Engineer: The target is a bacterial GIY-YIG domain-containing protein, and the binder is a 92-residue minibinder.
Target sequence: MASLKDIDNLVLRFSLEYRRAELPPIRRSEIYSLFSDKSIVPNAKLYWPETWPNSGERGVYAIFSRGKVLYIGKASLQDLGYRVGSYFMYSPDRKSAIPKSGHTWSQQPTSIVTWAVPKELFFEASALEEFLIFNLNSQLPDNTVGKAT
Starting binder: SPTNISQMTDEQFDEVLEYLQDLLAEIAANGNPSPEEVAMRDALRRVLRIMLDFQEAGGSPDDDPESDEDNAEYAVALEGAEAYHRRRKAAQ

Predicted structure:
Amino acid sequence: MASLKDIDNLVLRFSLEYRRAELPPIRRSEIYSLFSDKSIVPNAKLYWPETWPNSGERGVYAIFSRGKVLYIGKASLQDLGYRVGSYFMYSPDRKSAIPKSGHTWSQQPTSIVTWAVPKELFFEASALEEFLIFNLNSQLPDNTVGKAT
Amino acid sequence: SPTNISQMTDEQFDEVLEYLQDLLAEIAANGNPSPEEVAMRDALRRVLRIMLDFQEAGGSPDDDPESDEDNAEYAVALEGAEAYHRRRKAAQ
């Protein structure tokens, strides 16, 4: 399974190979923990139920289980906060975000990272998503053609 | 910092990669860069590409010592980046 470092390196490759040097940079968020308890995801700087990372921006998001990526998606025509939020609901004790009914994950999601593209370049979200999925392929266990996750 | 890409541990490689990316992102966020900043931006992009290519080709920093030109370019760019960073910090 791929790591955050693997994704960051591919985003850097995308930027170096396909983006003009003058363009505003792709902005990577801090790690967002799906748990209010700050001890559960030790590298996180943002925690449920804080605002989703880069919530008003367009771009790419990754959903992790214990530091390994499960799924990569995009928000090109909707905000990242809307797309990420569509996967989760409050746990019964309200101390975590848990998958909504009808979403199947190979492992329990624990954290989120987002990469924001400039709003005027929203179509980069689709290109970046496709680039990441192509290069990571089988290392993305929950990215399956036609899967409703 | 190590002067040879192939002599770095994985941890050292990742630390240098992150450092250079952070500096590049800082320069790229400037909408009106000076000629020195443009030159540094372009140099950082070249060395970051070299580092990614090295990692992809072998997956290990110690796998391709044959590229003396790449190691020389890395060393010069790293020294220049550190000197530029010191000068900019001193001016703030």
No laboratory measurements stand behind this discussion; the structures and the binding effects are all computational predictions. True or false: compared with the starting design, P61D/E79A changes binding to the target very little.

Analyst: False; predicted binding improves, and the variant becomes the incumbent. Position 61 is in a loop and position 79 in the binder's third helix. Neither touches the target steadily before or after, so the contacts don't explain the gain, and the two mutations can't be told apart.

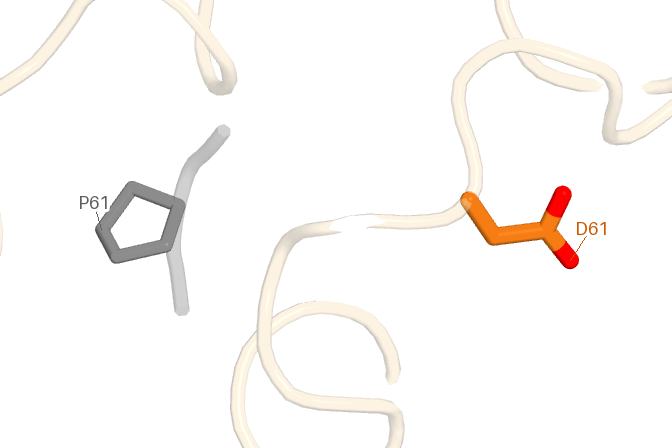
Close-up of P61D, with the old side chain gray and the new one orange; no target residue, which would be blue, is close enough to be drawn. Each close-up shows one of several predicted models, with close polar atoms joined by dashes; the text counts only contacts that most of the models share.

Engineer: If L17V/L24Q were made in the first helix, would you call the result a stronger or weaker binder?

Analyst: Stronger, by prediction, so both mutations are carried forward. Leu17 makes only marginal contact with the target's Asn9 and Leu12, whereas Val17 rests firmly against Leu12. Gln24 gains contact with the target's Pro25, where Leu24 had none. Nearby, binder Gln21 moves from Leu12 to Pro25, Asp22 forms a salt bridge with target Arg27, and Ala28 meets Pro24. The wider contact with the target's proline-containing loop probably helps, though the pair shares the credit.

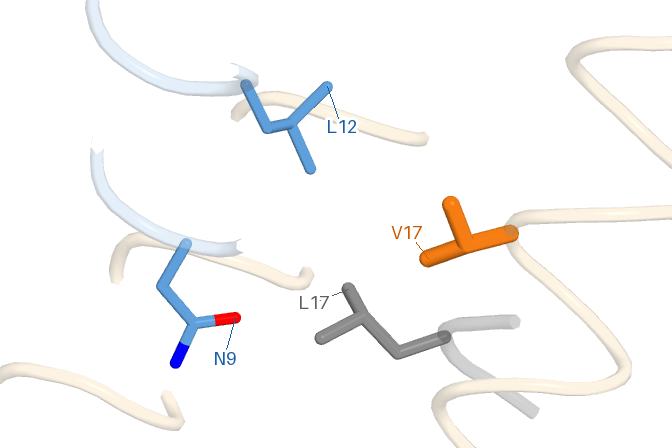
Close-up of L17V, with target residues Asn9 and Leu12.

Engineer: Help me understand the effect of Q21E on how well the binder recognises the target. Gln21 now lies against Pro25 and Arg27 and hydrogen-bonds to Arg27.

Analyst: Recognition suffers badly in the predictions, and the incumbent stays. With Glu21 the model no longer settles on a dependable binding arrangement, so there are no new contacts to read. A negative charge might be expected to suit Arg27, so charge alone doesn't account for this. What is lost is a neutral side chain that serves both a proline and an arginine.

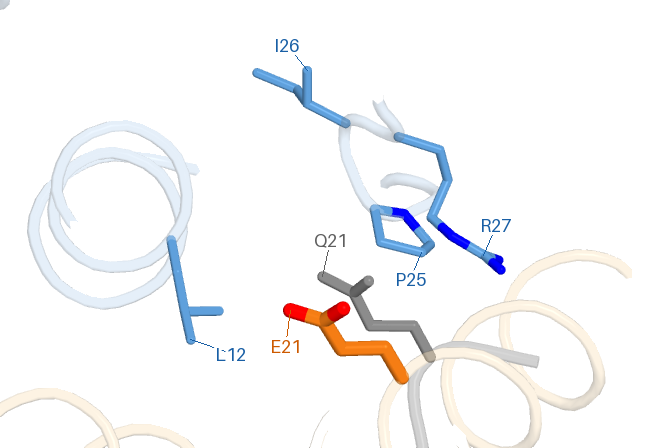
Close-up of Q21E, the variant laid onto the earlier design's pose, with target residues Leu12, Pro25, Ile26 and Arg27.

Engineer: Is the binder predicted to bind better or worse after Q7D/D10E?

Analyst: Worse, apparently, so the incumbent is kept. Residue 7, in the loop before helix 1, has no steady contact either way. Asp10 lies against target Lys5, and Glu10 forms a salt bridge with it. Yet Gln21 and Gln24 both lose Pro25, and Asp22 loses its salt bridge with Arg27. The new charge pair probably doesn't make up for those losses; which mutation causes them is unclear.

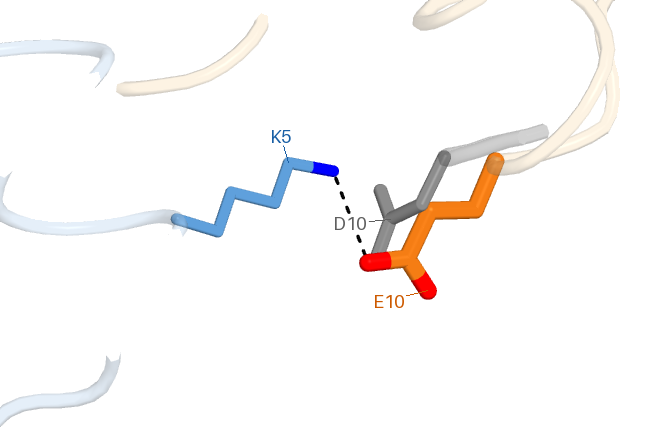
Close-up of D10E, with target residue Lys5.

Engineer: Does E37Q, in the second helix, reduce the binder's affinity for the target?

Analyst: No, predicted affinity seems to increase, and Gln37 joins the incumbent. The mutation removes a negative charge, but residue 37 doesn't touch the target before or after. The one recorded change is a loss: binder Gln55 gives up its hydrogen bond to Asn9. The contacts therefore don't explain the improvement.

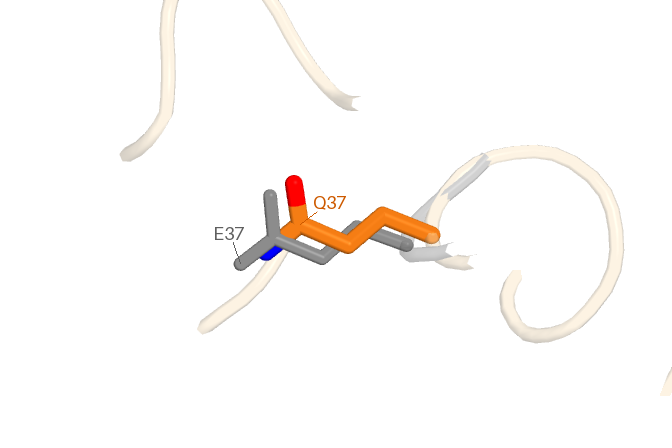
Close-up of E37Q; no target residue is close enough to be drawn.

Engineer: True or false: compared with the incumbent, F13H changes binding to the target very little.

Analyst: False; predicted binding deteriorates, and Phe13 stays. In helix 1, Phe13 only grazes the target's Lys5 and Asn9. His13 makes a hydrogen bond to Lys5, which looks like an upgrade on paper. Evidently one added polar contact doesn't guarantee a better predicted binder, and nothing else in the contacts shows why it falls short.

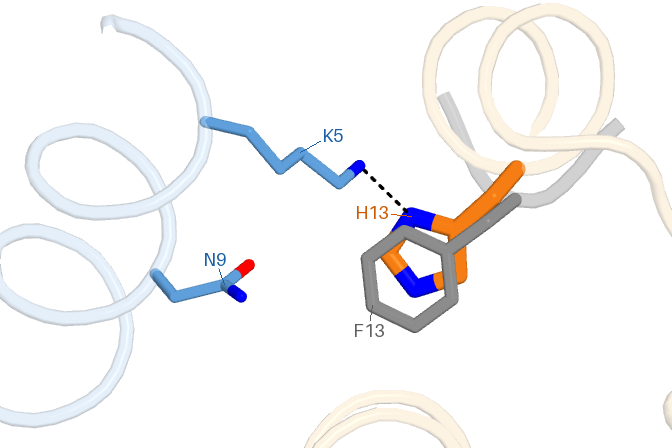
Close-up of F13H, with target residues Lys5 and Asn9.

Engineer: If Q12D were made, would the result be a stronger or weaker binder?

Analyst: Neither; it is predicted to be comparable, and the incumbent is unchanged. Residue 12, in helix 1, has no steady target contact as Gln or Asp. Elsewhere, binder Arg49 picks up a salt bridge with target Glu17, but that brings no clear overall gain.

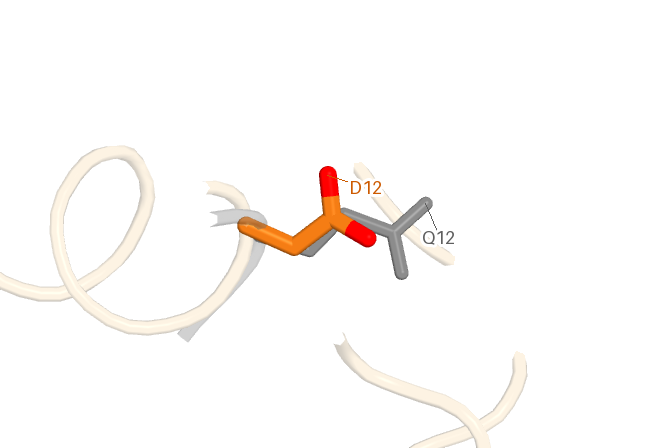
Close-up of Q12D; no target residue is close enough to be drawn.

Engineer: What does L52S do to recognition? Leu52 is in helix 2, against the target's Asn9, Leu12 and Arg13.

Analyst: Recognition suffers, according to the predictions, and Leu52 is retained. Ser52 keeps contact with Leu12 and hydrogen-bonds to Arg13, but no longer packs against Asn9 or Arg13. Serine is smaller and more polar than leucine, so it likely fills this partly greasy spot less well.

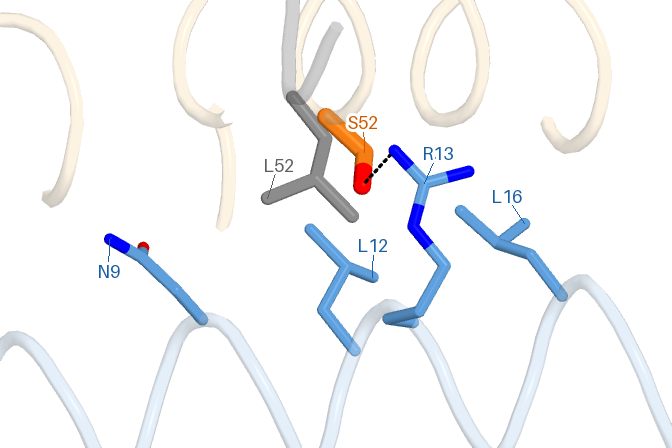
Close-up of L52S, with target residues Asn9, Leu12, Arg13 and Leu16.

Engineer: Is the binder predicted to fare better or worse with F13H/V16L/S60G?

Analyst: Much worse, by prediction, so none of the three is kept. Phe13 makes marginal contact with Lys5 and Asn9, while Val16 in helix 1 and Ser60 in a loop make none. The variant yields no trustworthy complex. The drop is larger than for F13H alone, but the contacts don't say whether V16L, S60G or the combination is responsible.

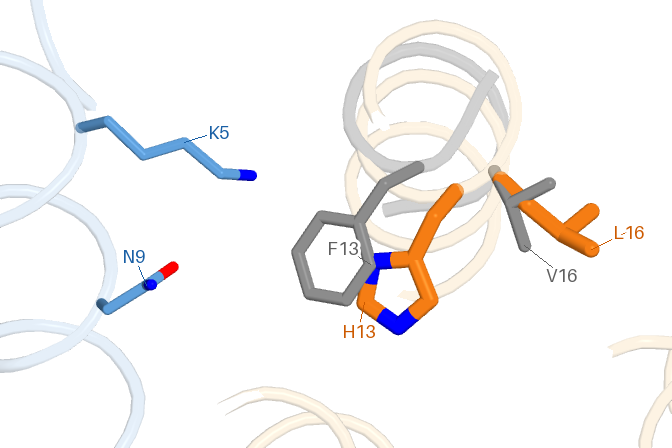
Close-up of F13H and V16L, the variant laid onto the earlier design's pose, with target residues Lys5 and Asn9.

Engineer: Does D14Q/R41Q reduce affinity? Asp14 is in helix 1 and Arg41 in helix 2.

Analyst: Yes, predicted affinity seems to fall sharply, and the incumbent stands. Asp14 has a salt bridge with target Lys5; Gln14 lies against Arg28 instead, while Asp10 takes over Lys5. Arg41 packs against Ala21 and Glu22, but Gln41 hardly reaches them. Gln21 also loses its packing on Arg27. Glutamine is uncharged and shorter than arginine, which may weaken the hold at position 41, but the two mutations aren't separated.

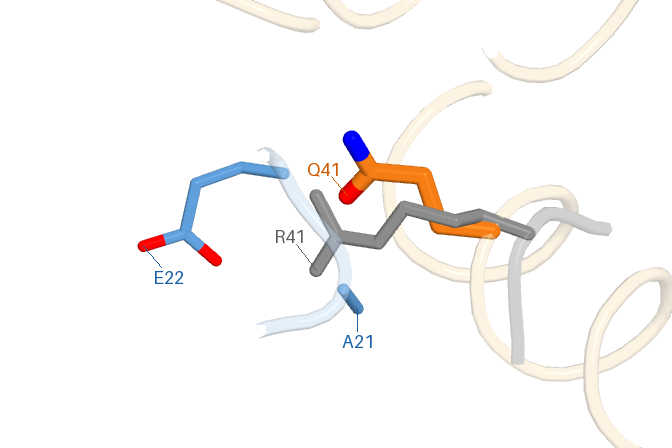
Close-up of R41Q, with target residues Ala21 and Glu22.

Engineer: True or false: A28F/E56T changes binding very little.

Analyst: False; binding is predicted to deteriorate greatly, so both are dropped. At the end of helix 1, Ala28 touches only Pro24, while Phe28 spreads over Glu22, Leu23, Pro24 and Pro25. In helix 2, Glu56 has a salt bridge with target Arg13 that Thr56 can't form. Asp14 gains packing on Lys5 and Gln55 a hydrogen bond to Asn9, yet Gln21 loses Pro25 and Arg27, and Asp22 loses its salt bridge with Arg27. The bulky phenylalanine may disturb those neighbours, but the missing charge could matter as much.

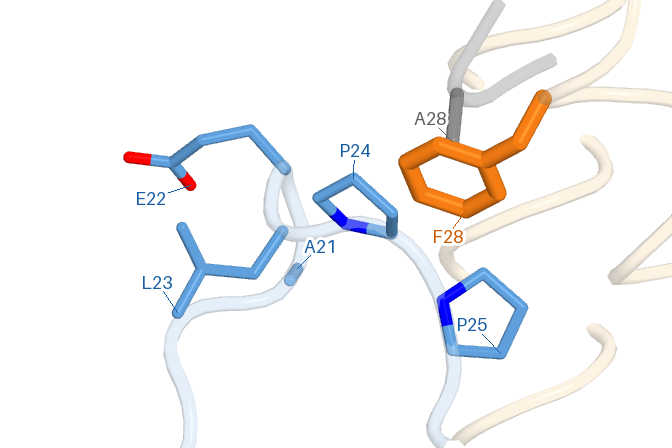
Close-up of A28F, with target residues Ala21, Glu22, Leu23, Pro24 and Pro25.

Engineer: Would F13Y/Q24Y/L52P give a stronger or weaker binder?

Analyst: Much weaker, by prediction, and the incumbent holds. Phe13 grazes Lys5 and Asn9, Gln24 rests on Pro25, and Leu52 packs against Asn9, Leu12 and Arg13. No reliable arrangement replaces these contacts. Proline tends to disrupt helices, so L52P is a plausible culprit, though the trio doesn't prove it.

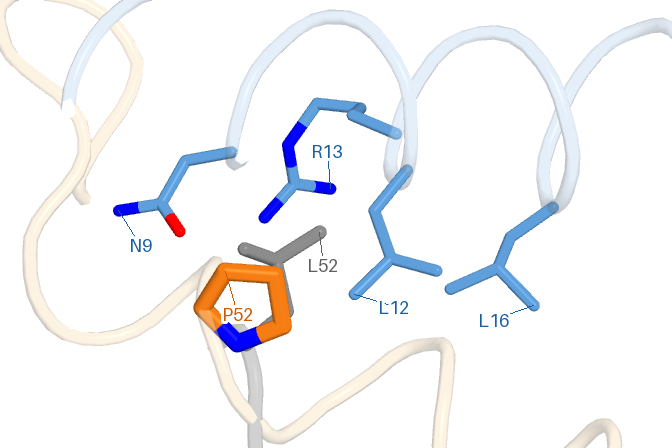
Close-up of L52P, the variant laid onto the earlier design's pose, with target residues Asn9, Leu12, Arg13 and Leu16.

Engineer: And how does A28V/L52N/Q55E affect recognition?

Analyst: Recognition suffers heavily in the predictions, so nothing is carried forward. The incumbent's Ala28 touches Pro24, Leu52 packs on Asn9, Leu12 and Arg13, and Gln55 hydrogen-bonds to Lys5. The variant has no dependable pose. Asparagine is more polar than leucine and probably suits the spot beside Leu12 poorly, but the share of each mutation is unknown.

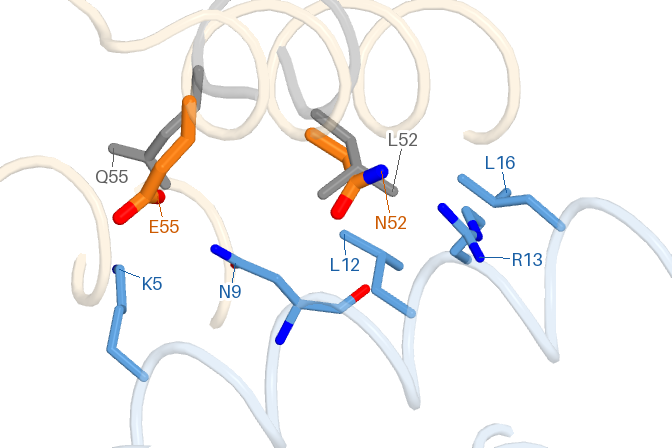
Close-up of L52N and Q55E, with target residues Lys5, Asn9, Leu12, Arg13 and Leu16.

Engineer: Do the predictions make the binder better or worse after D22S/L52W?

Analyst: Far worse, apparently, and the incumbent remains. Ser22 has no charge to pair with Arg27, so Asp22's salt bridge goes. Trp52 still packs on Asn9 and Arg13 and adds Leu16, but loses Leu12. Phe13 picks up Leu12, while Leu48 loses both Leu12 and Leu16, and Gln21 loses Arg27. Tryptophan's bulk may upset the neighbouring leucine packing, though D22S shares the blame.

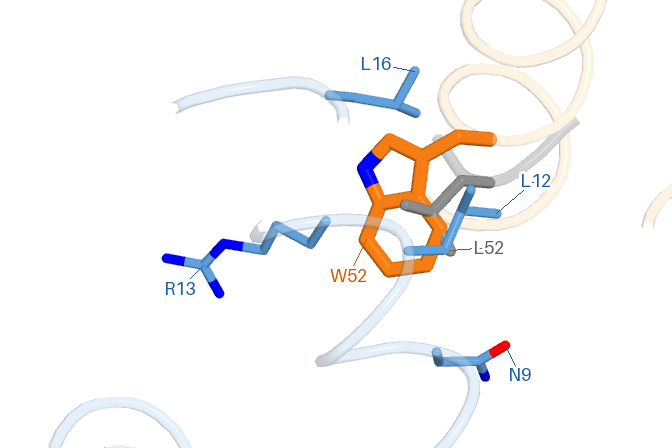
Close-up of L52W, with target residues Asn9, Leu12, Arg13 and Leu16.

Engineer: Does E66F, in a loop, reduce affinity?

Analyst: Yes, predicted affinity seems to drop steeply, and Glu66 stays. Glu66 has no steady contact with the target, and the variant gives no reliable pose. The contacts offer no explanation. The mutation does swap a charged side chain for a large greasy one, so a position away from the interface isn't automatically free to change.

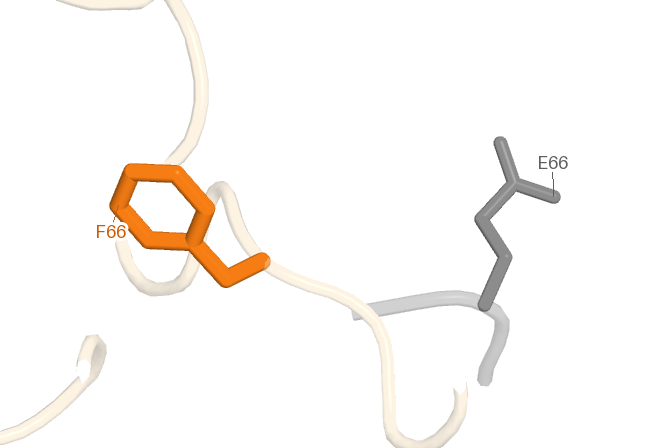
Close-up of E66F, the variant laid onto the earlier design's pose; no target residue is close enough to be drawn.

Engineer: True or false: F13Y/E18R/A28V, all in helix 1, changes binding very little.

Analyst: True, by prediction, and the incumbent is kept. Tyr13 hydrogen-bonds to Asn9, Val28 touches Glu22 as well as Pro24, and Arg18 loses Glu18's faint contact with Arg27. Asp10 replaces Asp14 as the salt-bridge partner of Lys5. Arg49 pairs with Glu17 but also sits near the like-charged Arg13, and Arg41 loses Glu22. Gains and losses seem roughly to cancel.

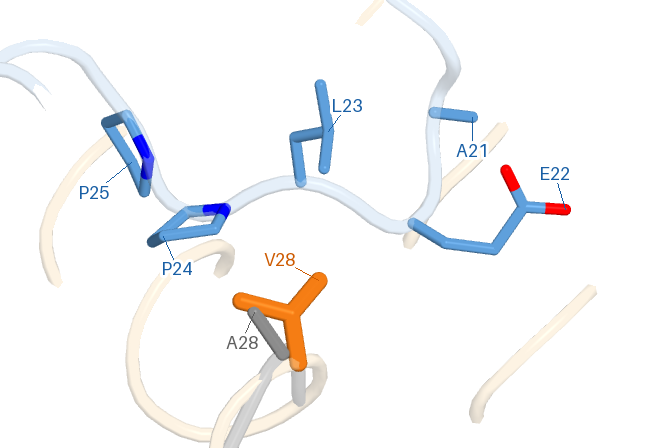
Close-up of A28V, with target residues Ala21, Glu22, Leu23, Pro24 and Pro25.

Engineer: If F13H/V16L/I50K were made, would the binder be stronger or weaker?

Analyst: Stronger, by prediction, and all three mutations enter the incumbent. His13 only brushes Asn9 and Leu12, and neither Leu16 nor Lys50, in helix 2, touches the target. Elsewhere, Gln21's side chain hydrogen-bonds to the backbone of Ile26, its own backbone hydrogen-bonds to Arg27, and Arg49 pairs with Glu17. Against that, Asp14 loses Lys5, Gln21 its packing on Arg27, and Arg41 Glu22. The new polar contacts may account for the gain. F13H/V16L does badly alongside S60G, so the company matters, but I50K isn't isolated as the cause.

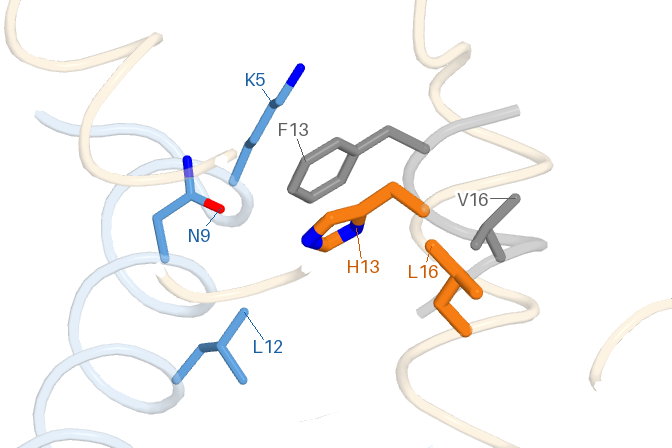
Close-up of F13H and V16L, with target residues Lys5, Asn9 and Leu12.

Engineer: What is the effect of A28I/L48D on recognition?

Analyst: Recognition suffers severely in the predictions, so the incumbent is unchanged. Ala28 touches Pro24, and Leu48, in helix 2, packs against Leu12. The variant has no dependable pose. A charged aspartate is a poor match for a leucine, which probably hurts, but A28I may contribute.

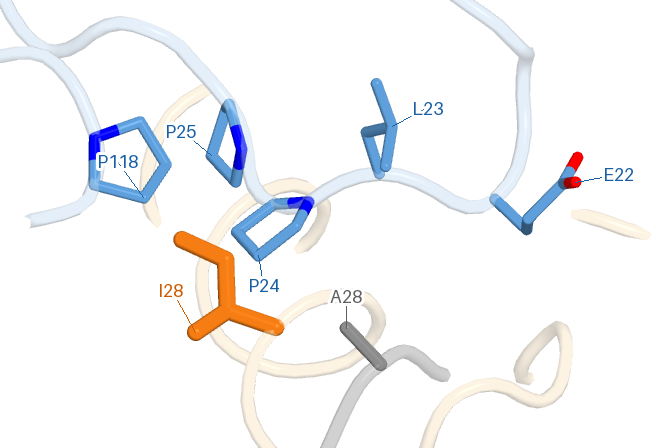
Close-up of A28I, the variant laid onto the earlier design's pose, with target residues Glu22, Leu23, Pro24, Pro25 and Pro118.

Engineer: Which design is the overall best?

Analyst: The F13H/V16L/I50K variant, which also carries P61D/E79A, L17V/L24Q and E37Q. It is predicted to bind far more strongly than the starting design.
Final binder: SPTNISQMTDEQHDELVEYLQDLQAEIAANGNPSPEQVAMRDALRRVLRKMLDFQEAGGSDDDDPESDEDNAEYAVALAGAEAYHRRRKAAQ

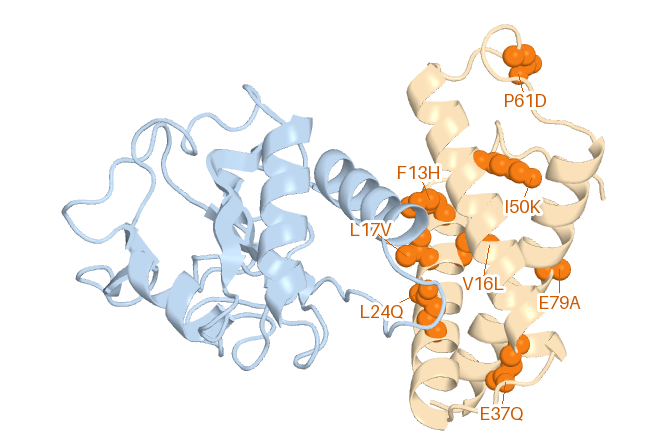
The whole final complex, target pale blue and binder pale orange, with the side chains that differ from the start as orange spheres.

Engineer: So what does this target want from a binder?

Analyst: The predictions favor two binder helices that combine greasy contacts with well-placed charges. Leu48 and Leu52 cover the target's Leu12, and Leu52 also reaches Asn9 and Arg13. Keep leucine at 52: serine alone is predicted to be worse, and proline, asparagine and tryptophan all appear in variants that fare far worse. Avoid aspartate at 48, with the caution that it was tried only alongside A28I.

Acids suit the target's basic residues: Asp10 for Lys5, Asp22 for Arg27, and Asp53 and Glu56 for Arg13. Basic side chains suit the stretch from Leu16 to Ala21: Arg41 packs on Ala21, Arg45 hydrogen-bonds to the backbone of Leu16, and Arg49 pairs with Glu17. Losing Asp22, Arg41 or Glu56 coincides with much poorer predictions, though always with a second mutation present.

At the proline-containing loop, keep glutamine at 21; the predictions strongly disfavor glutamate there, even on its own. Keep 28 small. Alanine is the safe choice, valine is tolerated in one combination but not another, and phenylalanine and isoleucine appear only in variants that do far worse. Position 13 depends on its partners, since histidine is worse alone yet part of the best design. Finally, don't ignore residues beyond the interface: changes at 37 and at 61 with 79 are predicted to help, while phenylalanine at 66 is predicted to do great harm, all without contacts that explain why.